Side-chain changes in a minibinder against a calcineurin-like phosphoesterase domain protein

The starting design is a helical minibinder of 77 residues, modelled with its first helix lying across a calcineurin-like phosphoesterase domain-containing protein from the TACK group. All structures and binding effects described here are computed, and none is measured.

Target sequence: MDKLSINIIATSDIHAPAGLSLLRKATSSVNFDADIMILAGDLIDRGKKEYYGEVLRILDSLGDIPKIAVFGNDEFDSIKEDLKKEFGGEIIFLDDGALTMVISGISVGIVGTKGSLERPTSWQRSNIPGISRIYEERISTIGKLISELKTDVRILVSHYAPTFRTLAGEDPSTWKFLGHRGYEEIIVKNKLSLVVHGHSHRGLRKAVIGSTPVYNVALPLWKELVCISISASPAGLNSFL

Starting binder sequence: MRRRRSRRDRELDFELRFGLAQGARESLFLASEAAKAGEKERAREHLRQFARAMREAKGKGLEEEDLRQAREILRRI

A model of the two together, with the target as the first chain:
């Protein structure tokens, strides 16, 4: 009763339409009162933006829960503006951006990104000018956004893995194509409350970086929606004691 | 006696499957959008990029749905 907490439902990598039946099953089994929903990218497959709304309609069966999303690699850069225009009134997109909100007296800051890869693929190098620089600059940008949060609870949402510690179920030779360890220093330095990511379908569900829990919330990995509770103290309360 | 592939060989195989397949799928998306807009020459250029990526990947990482999409676009143009 006296413990203050933020309840989160999280998922990613639905890859609609193929993942819609699993999403319906996962949604129907939820018994958890959530304050926010975090969507860590690749809700649709292959840029099939026509299925984005269907994903949201299925998730709406859980109630009127604020939805915060990042984009994955299958939400192609060429469709991001279309998705923001169509769904930005019902879902909050974080695309190297930040959000601050208050939930039951607890301030919550969320920074969201697609993330970075330590090793861009040969296609990315050939077709996305400056991709290695973009990935490194993104780490700095996200670090700055996180350092500017002054909230009780501070969350990083990334589609690509911001650590290798959740990748242990993947072939180690592929880890540099799945994420980037440059985010680990940011997580530790800022003592984040939670990190949520996706992209890897065969890694570990959970890990810890410093004192920070890290969840890979990919639907294919869990076969269910991920329910997370974060304990928090309102800002300033302890300074009066 | 069968030898295990090296770490570098597995890295290269993954890069081909992931990177080339993703690029091919974006080229298909762009080809479809061009075809819907009646821009047949743009659609053909994007399909050529898809075909090149598919040849380089030797089909690795591509799925039957990718091929169905390519055939559907070809029927439009």
């Amino acid at each position: 009763m006296d413990k203050l907490s933020i309840n989160i439902i999280a998922t990613s990598d639905i890859h609609a339409p193929a993942g819609l039946s699993l999403l319906r099953k996962a949604t129907s089994s939820v018994n958890f009162d959530a304050d926010i929903m975090i969507l860590a990218g690749d809700l649709i497959d292959r840029g099939k933006k026509e299925y984005y709304g269907e994903v949201l309609r299925i998730l709406d069966s859980l109630g009127d829960i604020p939805k915060i999303a990042v984009f994955g690699n299958d939400e192609f850069d060429s469709i991001k503006e279309d998705l923001k225009k169509e769904f930005g009134g019902e879902i909050i997109f974080l695309d190297d951006g930040a959000l601050t909100m208050v939930i039951s007296g607890i301030s919550v800051g969320i920074v969201g990104t697609k993330g970075s890869l330590e090793r861009p693929t040969s296609w990315q190098r050939s077709n996305i000018p400056g991709i290695s620089r973009i990935y490194e600059e993104r780490i700095s940008t996200i670090g700055k956004l996180i350092s500017e949060l002054k909230t009780d609870v501070r969350i990083l949402v990334s589609h690509y893995a911001p650590t290798f510690r959740t990748l242990a179920g993947e072939d180690p030779s592929t880890w540099k194509f799945l994420g980037h360890r440059g985010y680990e220093e940011i997580i530790v330095k800022n003592k984040l409350s939670l990190v949520v990511h996706g992209h890897s379908h065969r890694g570990l569900r959970k890990a810890v970086i410093g004192s920070t829990p890290v969840y890979n919330v990919a639907l294919p990995l869990w076969k269910e929606l991920v329910c997370i509770s974060i304990s928090a103290s309102p800002a300033g309360l302890n300074s009066f004691l | 006696m069968r030898r295990r592939r090296s770490r570098r060989d597995r890295e290269l195989d993954f890069e081909l499957r992931f990177g080339l397949a993703q690029g091919a799928r974006e080229s298909l998306f762009l080809a479809s959008e061009a075809a819907k807009a009646g821009e047949k020459e743009r659609a053909r250029e994007h399909l050529r990029q898809f075909a090149r990526a598919m040849r380089e990947a030797k089909g690795k990482g591509l799925e039957e749905e990718d091929l169905r999409q390519a055939r559907e676009i070809l029927r439009r143009i």

Early in helix 1, binder Arg10 and Glu11 form salt bridges with target Asp171 and Arg119, while Arg7, Glu11 and Phe14 cover the target patch formed by Ser173, Thr174 and Phe177. Binder Glu15 hydrogen-bonds to target Ser122 and pairs with Arg125, Phe18 rests against Thr121 and His199, and Gln22 bonds to the backbone of Asn73. Further along, binder Arg25 lies beside target Arg46, Glu26 meets Phe76, and Phe29 meets Phe76 and Ile79. Binder Glu63, in a loop, and Glu65 and Asp66, in helix 3, pair with the target's Arg46 and Lys48. Each variant is made from, and compared with, the best design so far, called the incumbent.

1. R7P/E26D/Q69N is predicted to be unfavorable for binding the target. The variant has no reliable placement, so its contacts cannot be read. In the incumbent, binder Arg7 touches target Ser173 and Glu26 touches Phe76, while Gln69 in helix 3 has no lasting partner. Proline can disrupt a helix, and aspartate shortens the reach toward Phe76, but no single change can be blamed. The starting design remains the incumbent.

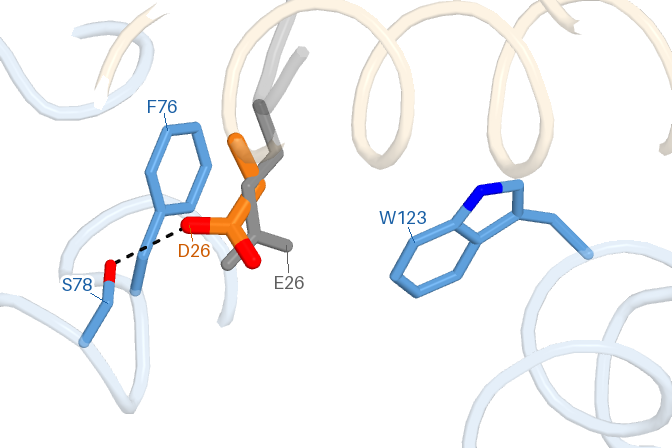
E26D near target Phe76, Ser78 and Trp123, with the old side chain in gray, the new one in orange and target residues in blue. Throughout, dashed lines are the polar contacts of just the one model drawn; only those that persist from model to model count as bonds in the text.

2. The computed effect of L20Y on binding is neutral. Binder Leu20, in helix 1, only grazes target Trp123, whereas the larger tyrosine lies against both Ser122 and Trp123. Binder Gln22 also settles closer to target Asn73. The added contact brings no clear benefit in this background, and the change is not kept.

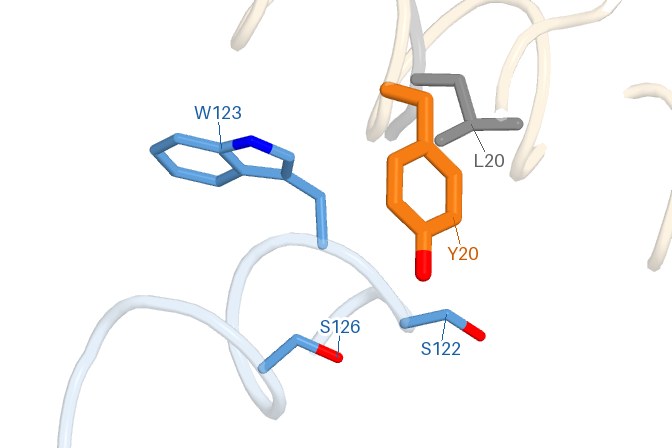
L20Y with target Ser122, Trp123 and Ser126.

3. For the R25K variant, the predicted verdict is detrimental. Binder Arg25 rests against target Arg46 despite their shared positive charge, and with lysine the complex no longer takes up a dependable arrangement. Arginines can stack through their flat guanidinium groups, so lysine may keep the repulsion while losing the fit. Arg25 stays.

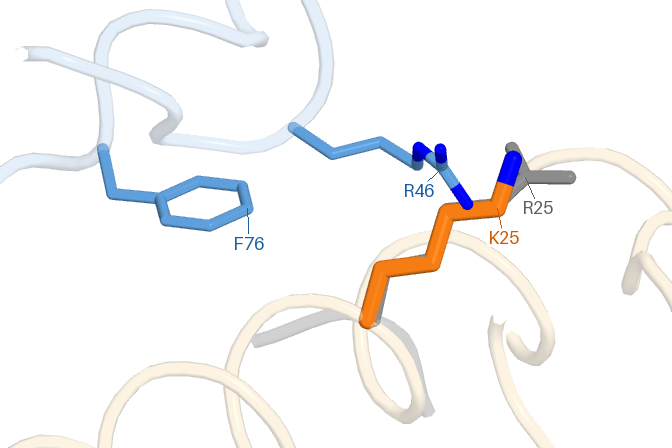
R25K with target Arg46 and Phe76.

4. Modelling of L30V indicates essentially unaltered binding to the target. Binder Leu30, in helix 1, brushes target Ser78; with valine the binder shifts and this position meets Trp123 instead. Binder Glu26 also reaches Trp123, and Gln49 hydrogen-bonds to target Asn127. In exchange, binder Arg7 leaves Ser173, and Glu15 loses its close fit and backbone hydrogen bond to Ser122. Gains and losses appear to cancel, and the incumbent stands.

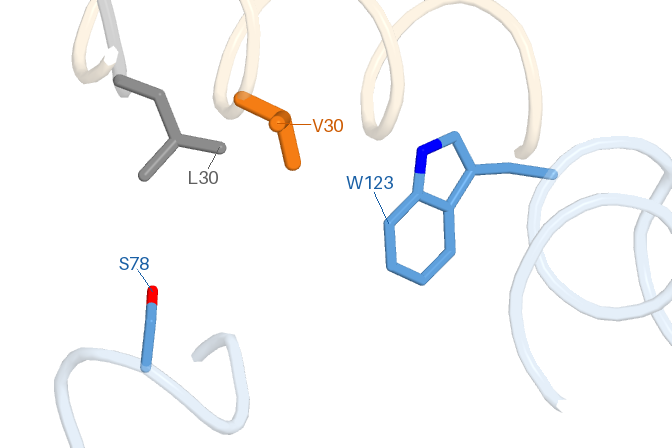
L30V with target Ser78 and Trp123.

5. The expected effect of L16R/L20Y on affinity is strongly beneficial. Binder Tyr20 again lies against target Ser122 and Trp123, while position 16 in helix 1 has no persistent target contact as either leucine or arginine. The salt bridges from binder Glu15 to target Arg125 and from Glu65 to Lys48 are lost. Since L20Y alone is neutral, Arg16 evidently matters, at least alongside Tyr20, though the contacts do not show why. A polar residue may simply suit this site on the helix better. Both changes pass into the new incumbent.

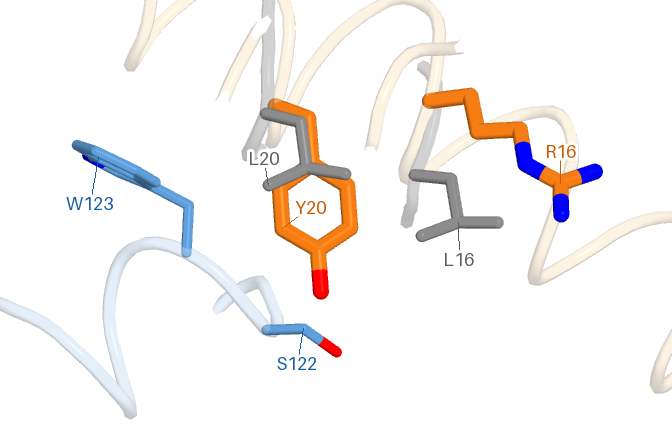
L16R/L20Y with target Ser122 and Trp123.

6. Y20L/E63T is predicted to be highly unfavorable. Binder Leu20 keeps contact with target Trp123 but gives up Ser122. In the binder loop, the short, uncharged Thr63 only skims target Arg46, where glutamate forms a salt bridge. Binder Glu11 also comes away from Phe177, although Glu15 regains Arg125. Either the lost ring or the lost charge could account for the decline, and neither change is adopted.

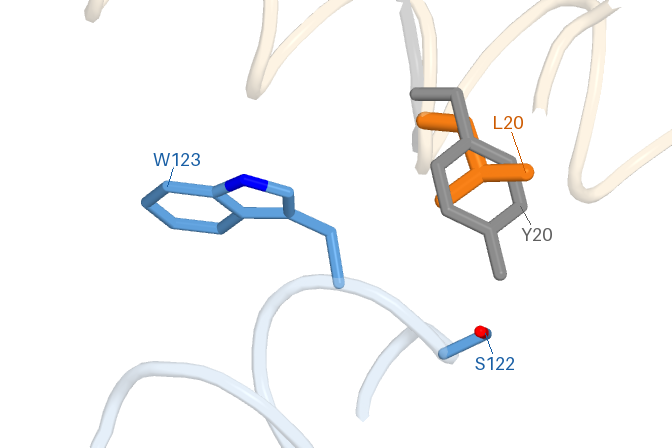
Y20L with target Ser122 and Trp123.

7. The modelled effect of Q69K on binding is neutral. Binder position 69, in helix 3, makes no stable contact with the target before or after. Nearby Glu65 gains salt bridges to target Arg46 and Lys48, yet these bring no clear advantage. The incumbent is unchanged.

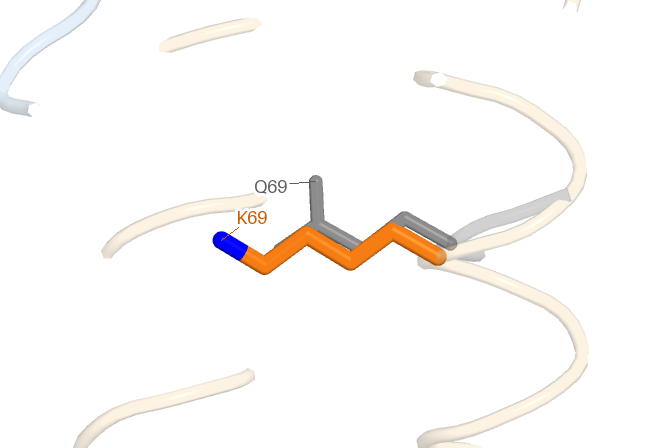
Q69K, with no target residue near enough to be drawn.

8. For the E15L/Y20L/F29V variant, the computed verdict is strongly detrimental. Leucine cannot make the hydrogen bonds that binder Glu15 forms with the side chain and backbone of target Ser122, and it also leaves Phe177. Binder Leu20 scarcely reaches Ser122, and the smaller Val29 retains target Phe76 but loses Gly47 and Ile79. Binder Gly23, Glu26 and Ser27 pick up contacts with Trp123, while Arg7, Glu11 and Gln22 lose theirs with Ser173, Phe177 and Asp74, respectively. The damage runs along helix 1 and cannot be assigned to one change. The variant is discarded.

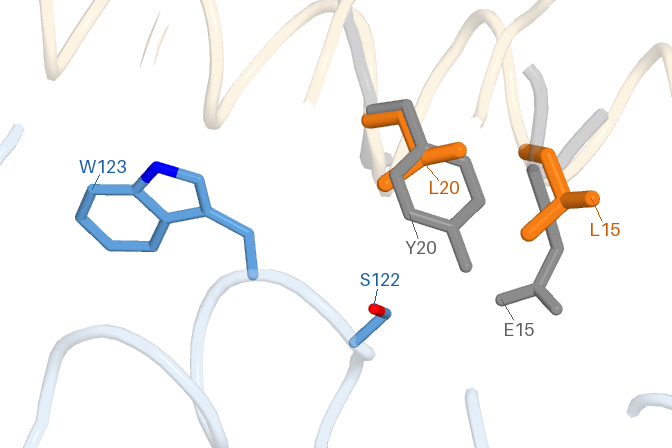
E15L and Y20L near target Ser122 and Trp123, with the old binder overlaid on the new pose.

9. Modelling of R52K/I73V/I77V indicates improved binding to the target. These conservative changes fall in the binder's helix 2, helix 3 and final residue, and none of the positions holds a target contact before or after. Binder Glu65 gains salt bridges to target Arg46 and Lys48, but the same bridges appear in variant 7 without benefit, so the contacts leave the improvement unexplained. All three changes are carried forward together.

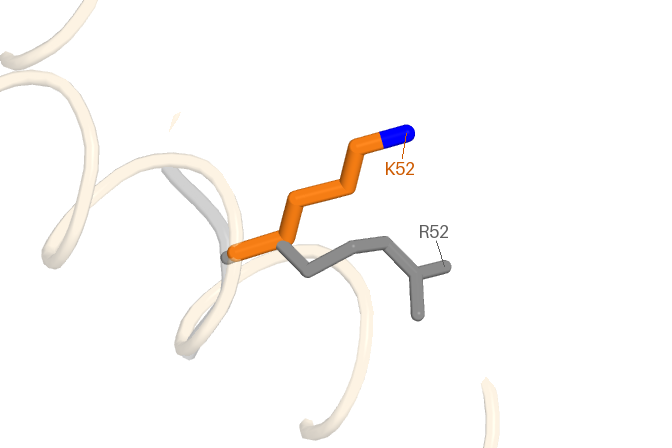
R52K, with no target residue near enough to be drawn.

10. The expected effect of E26V on affinity is beneficial. Binder Glu26 lies against target Phe76, and valine keeps that contact while adding Trp123. A compact hydrophobic side chain probably suits these aromatic neighbors better than a carboxylate, which is costly to shield from water. This reading is compatible with variant 1, where aspartate keeps the charge. Val26 joins the incumbent.

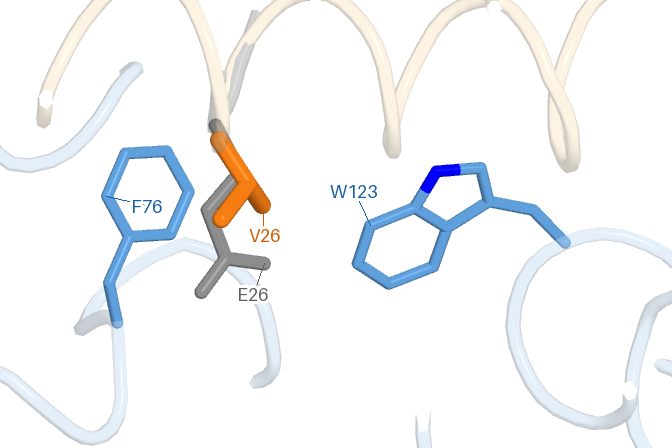
E26V with target Phe76 and Trp123.

11. Y20T/E65Y is predicted to be very unfavorable, and no trustworthy binding mode emerges. Threonine removes the ring that binder Tyr20 sets against target Ser122 and Trp123, and tyrosine at 65 removes the charge that pairs with target Lys48. Both losses are plausible causes, and this variant does not separate them. The incumbent is retained.

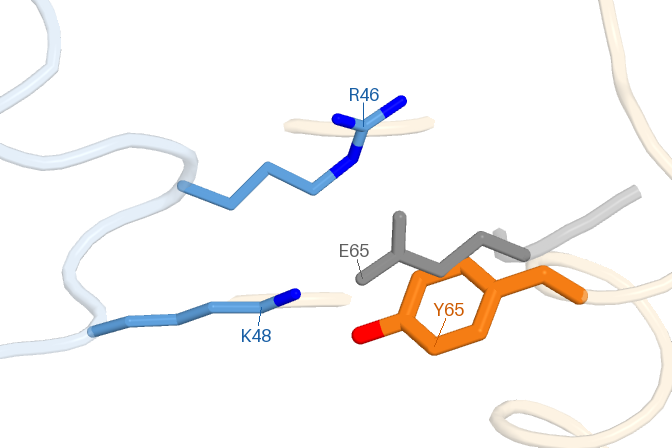
E65Y near target Arg46 and Lys48, with the variant overlaid on the earlier design's pose.

12. The computed effect of E11Q/Y20F on binding is severely detrimental. Binder Glu11 pairs with target Arg119 and lies against Ser173 and Phe177, whereas the uncharged Gln11 holds none of these. Phe20, lacking the tyrosine hydroxyl, leaves Trp123 and only grazes Ser122. Binder Phe14 also loses target Leu178, and Gln22 loses its hydrogen bonds to Asn73 and Asp74. Two chemically modest changes thus appear to loosen much of the helix, in unknown shares. Neither is kept.

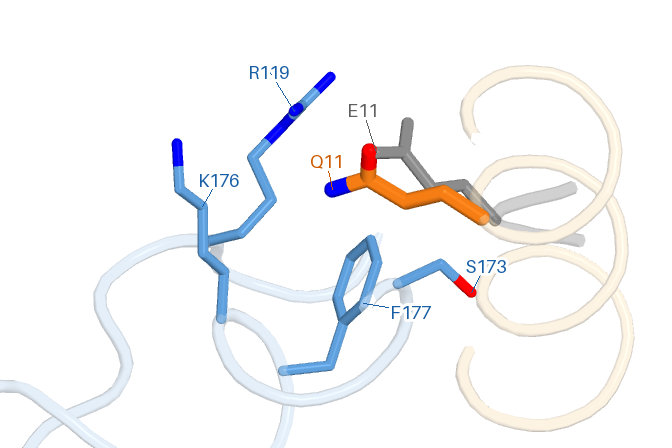
E11Q with target Arg119, Ser173, Lys176 and Phe177.

13. For the E11D/D66E variant, the predicted verdict is strongly detrimental. Both salt bridges survive, binder Asp11 with target Arg119 and Glu66 with Arg46. However, the shorter Asp11 no longer lies against Ser173 and Phe177, and binder Phe14 again loses Leu178. This suggests that position 11 needs glutamate's length as well as its charge, although a contribution from D66E is not excluded. The incumbent stands.

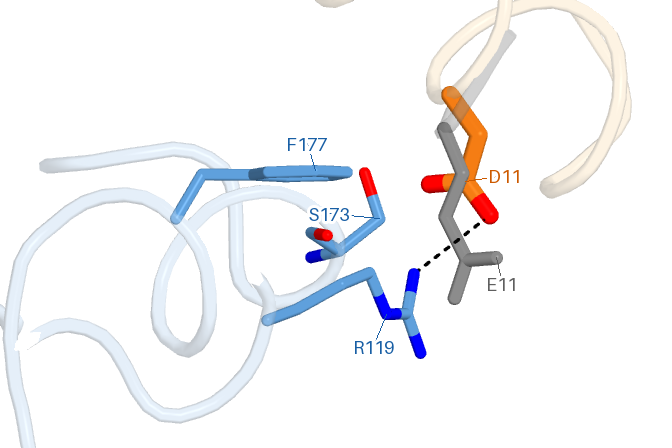
E11D with target Arg119, Ser173 and Phe177.

14. Modelling of R25L indicates impaired binding to the target. Binder Leu25 still touches target Arg46 and removes the close approach of like charges, but binder Phe29 loses contact with target Gly47. As both lysine and leucine fare worse here, arginine's particular shape seems to matter more than the apparent repulsion. Arg25 is retained.

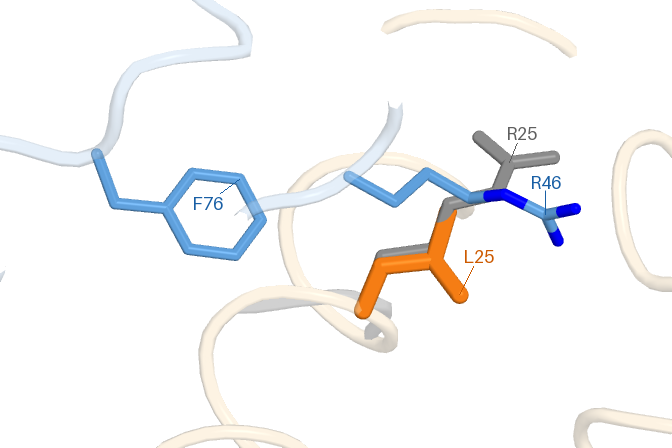
R25L with target Arg46 and Phe76.

15. The expected effect of R10E/G23D/A53S on affinity is strongly detrimental, and the binder finds no well-defined position. R10E replaces a salt bridge to target Asp171 with a likely repulsion. Binder Gly23, in helix 1, and Ala53, in helix 2, both lightly touch target Trp123, so the changes there bring a charge and a hydroxyl toward its ring. Any of the three could contribute, and none is adopted.

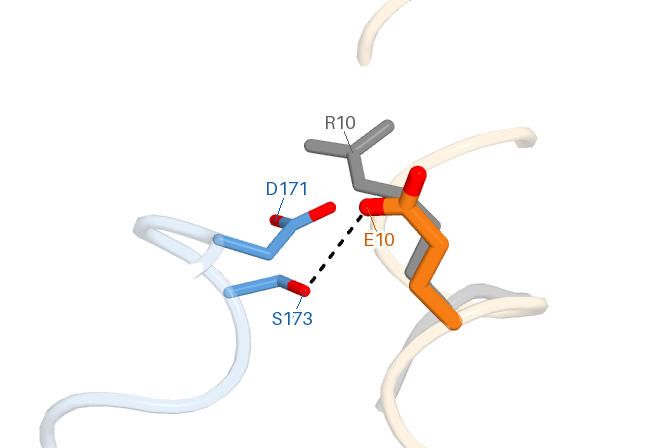
R10E with target Asp171 and Ser173.

The best design overall is variant 10, which carries L16R/L20Y/E26V/R52K/I73V/I77V. It is predicted to bind far better than the starting design, and its interface is modelled with confidence.

Final binder sequence: MRRRRSRRDRELDFERRFGYAQGARVSLFLASEAAKAGEKERAREHLRQFAKAMREAKGKGLEEEDLRQAREVLRRV

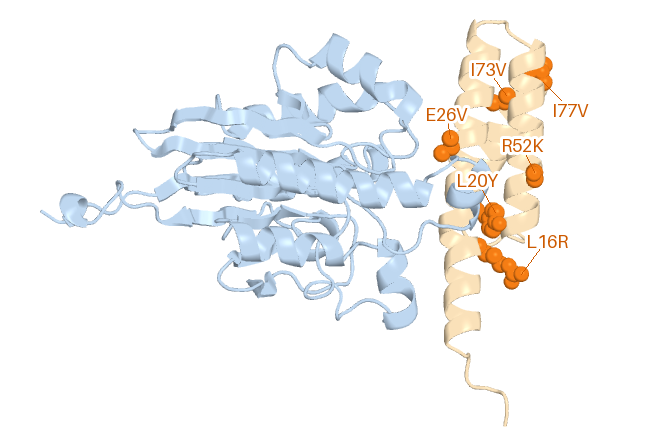
The whole final complex, with the target in pale blue, the binder in pale orange and side chains that differ from the start as orange spheres.

For this target, the predictions favor a long helix with polar anchors at one end and hydrophobic contact further along. The anchors are binder Arg10 against target Asp171, a full-length glutamate at 11 against Arg119 and Phe177, and the hydrogen bonds from Glu15 to Ser122 and from Gln22 to Asn73 and Asp74. Among them, binder Phe14 covers target Thr174, Phe177 and Leu178. The target surface around Trp123, Phe76 and Ile79 is best served by binder Tyr20, a small hydrophobic residue such as valine at 26, and Phe29. The target's basic Arg46 and Lys48 are met by acids at binder positions 63, 65 and 66, together with arginine at 25. Away from the interface, the predictions favor Arg16 alongside Tyr20, and Lys52, Val73 and Val77 as a group.

The clearest things to avoid are lysine or leucine at binder position 25 and a return to glutamate at 26. Shortening or neutralizing Glu11, replacing Tyr20, reversing the charge at 10, shrinking Phe29 and removing the acids at 15, 63 or 65 also accompany large predicted losses, although each is tested only alongside other changes.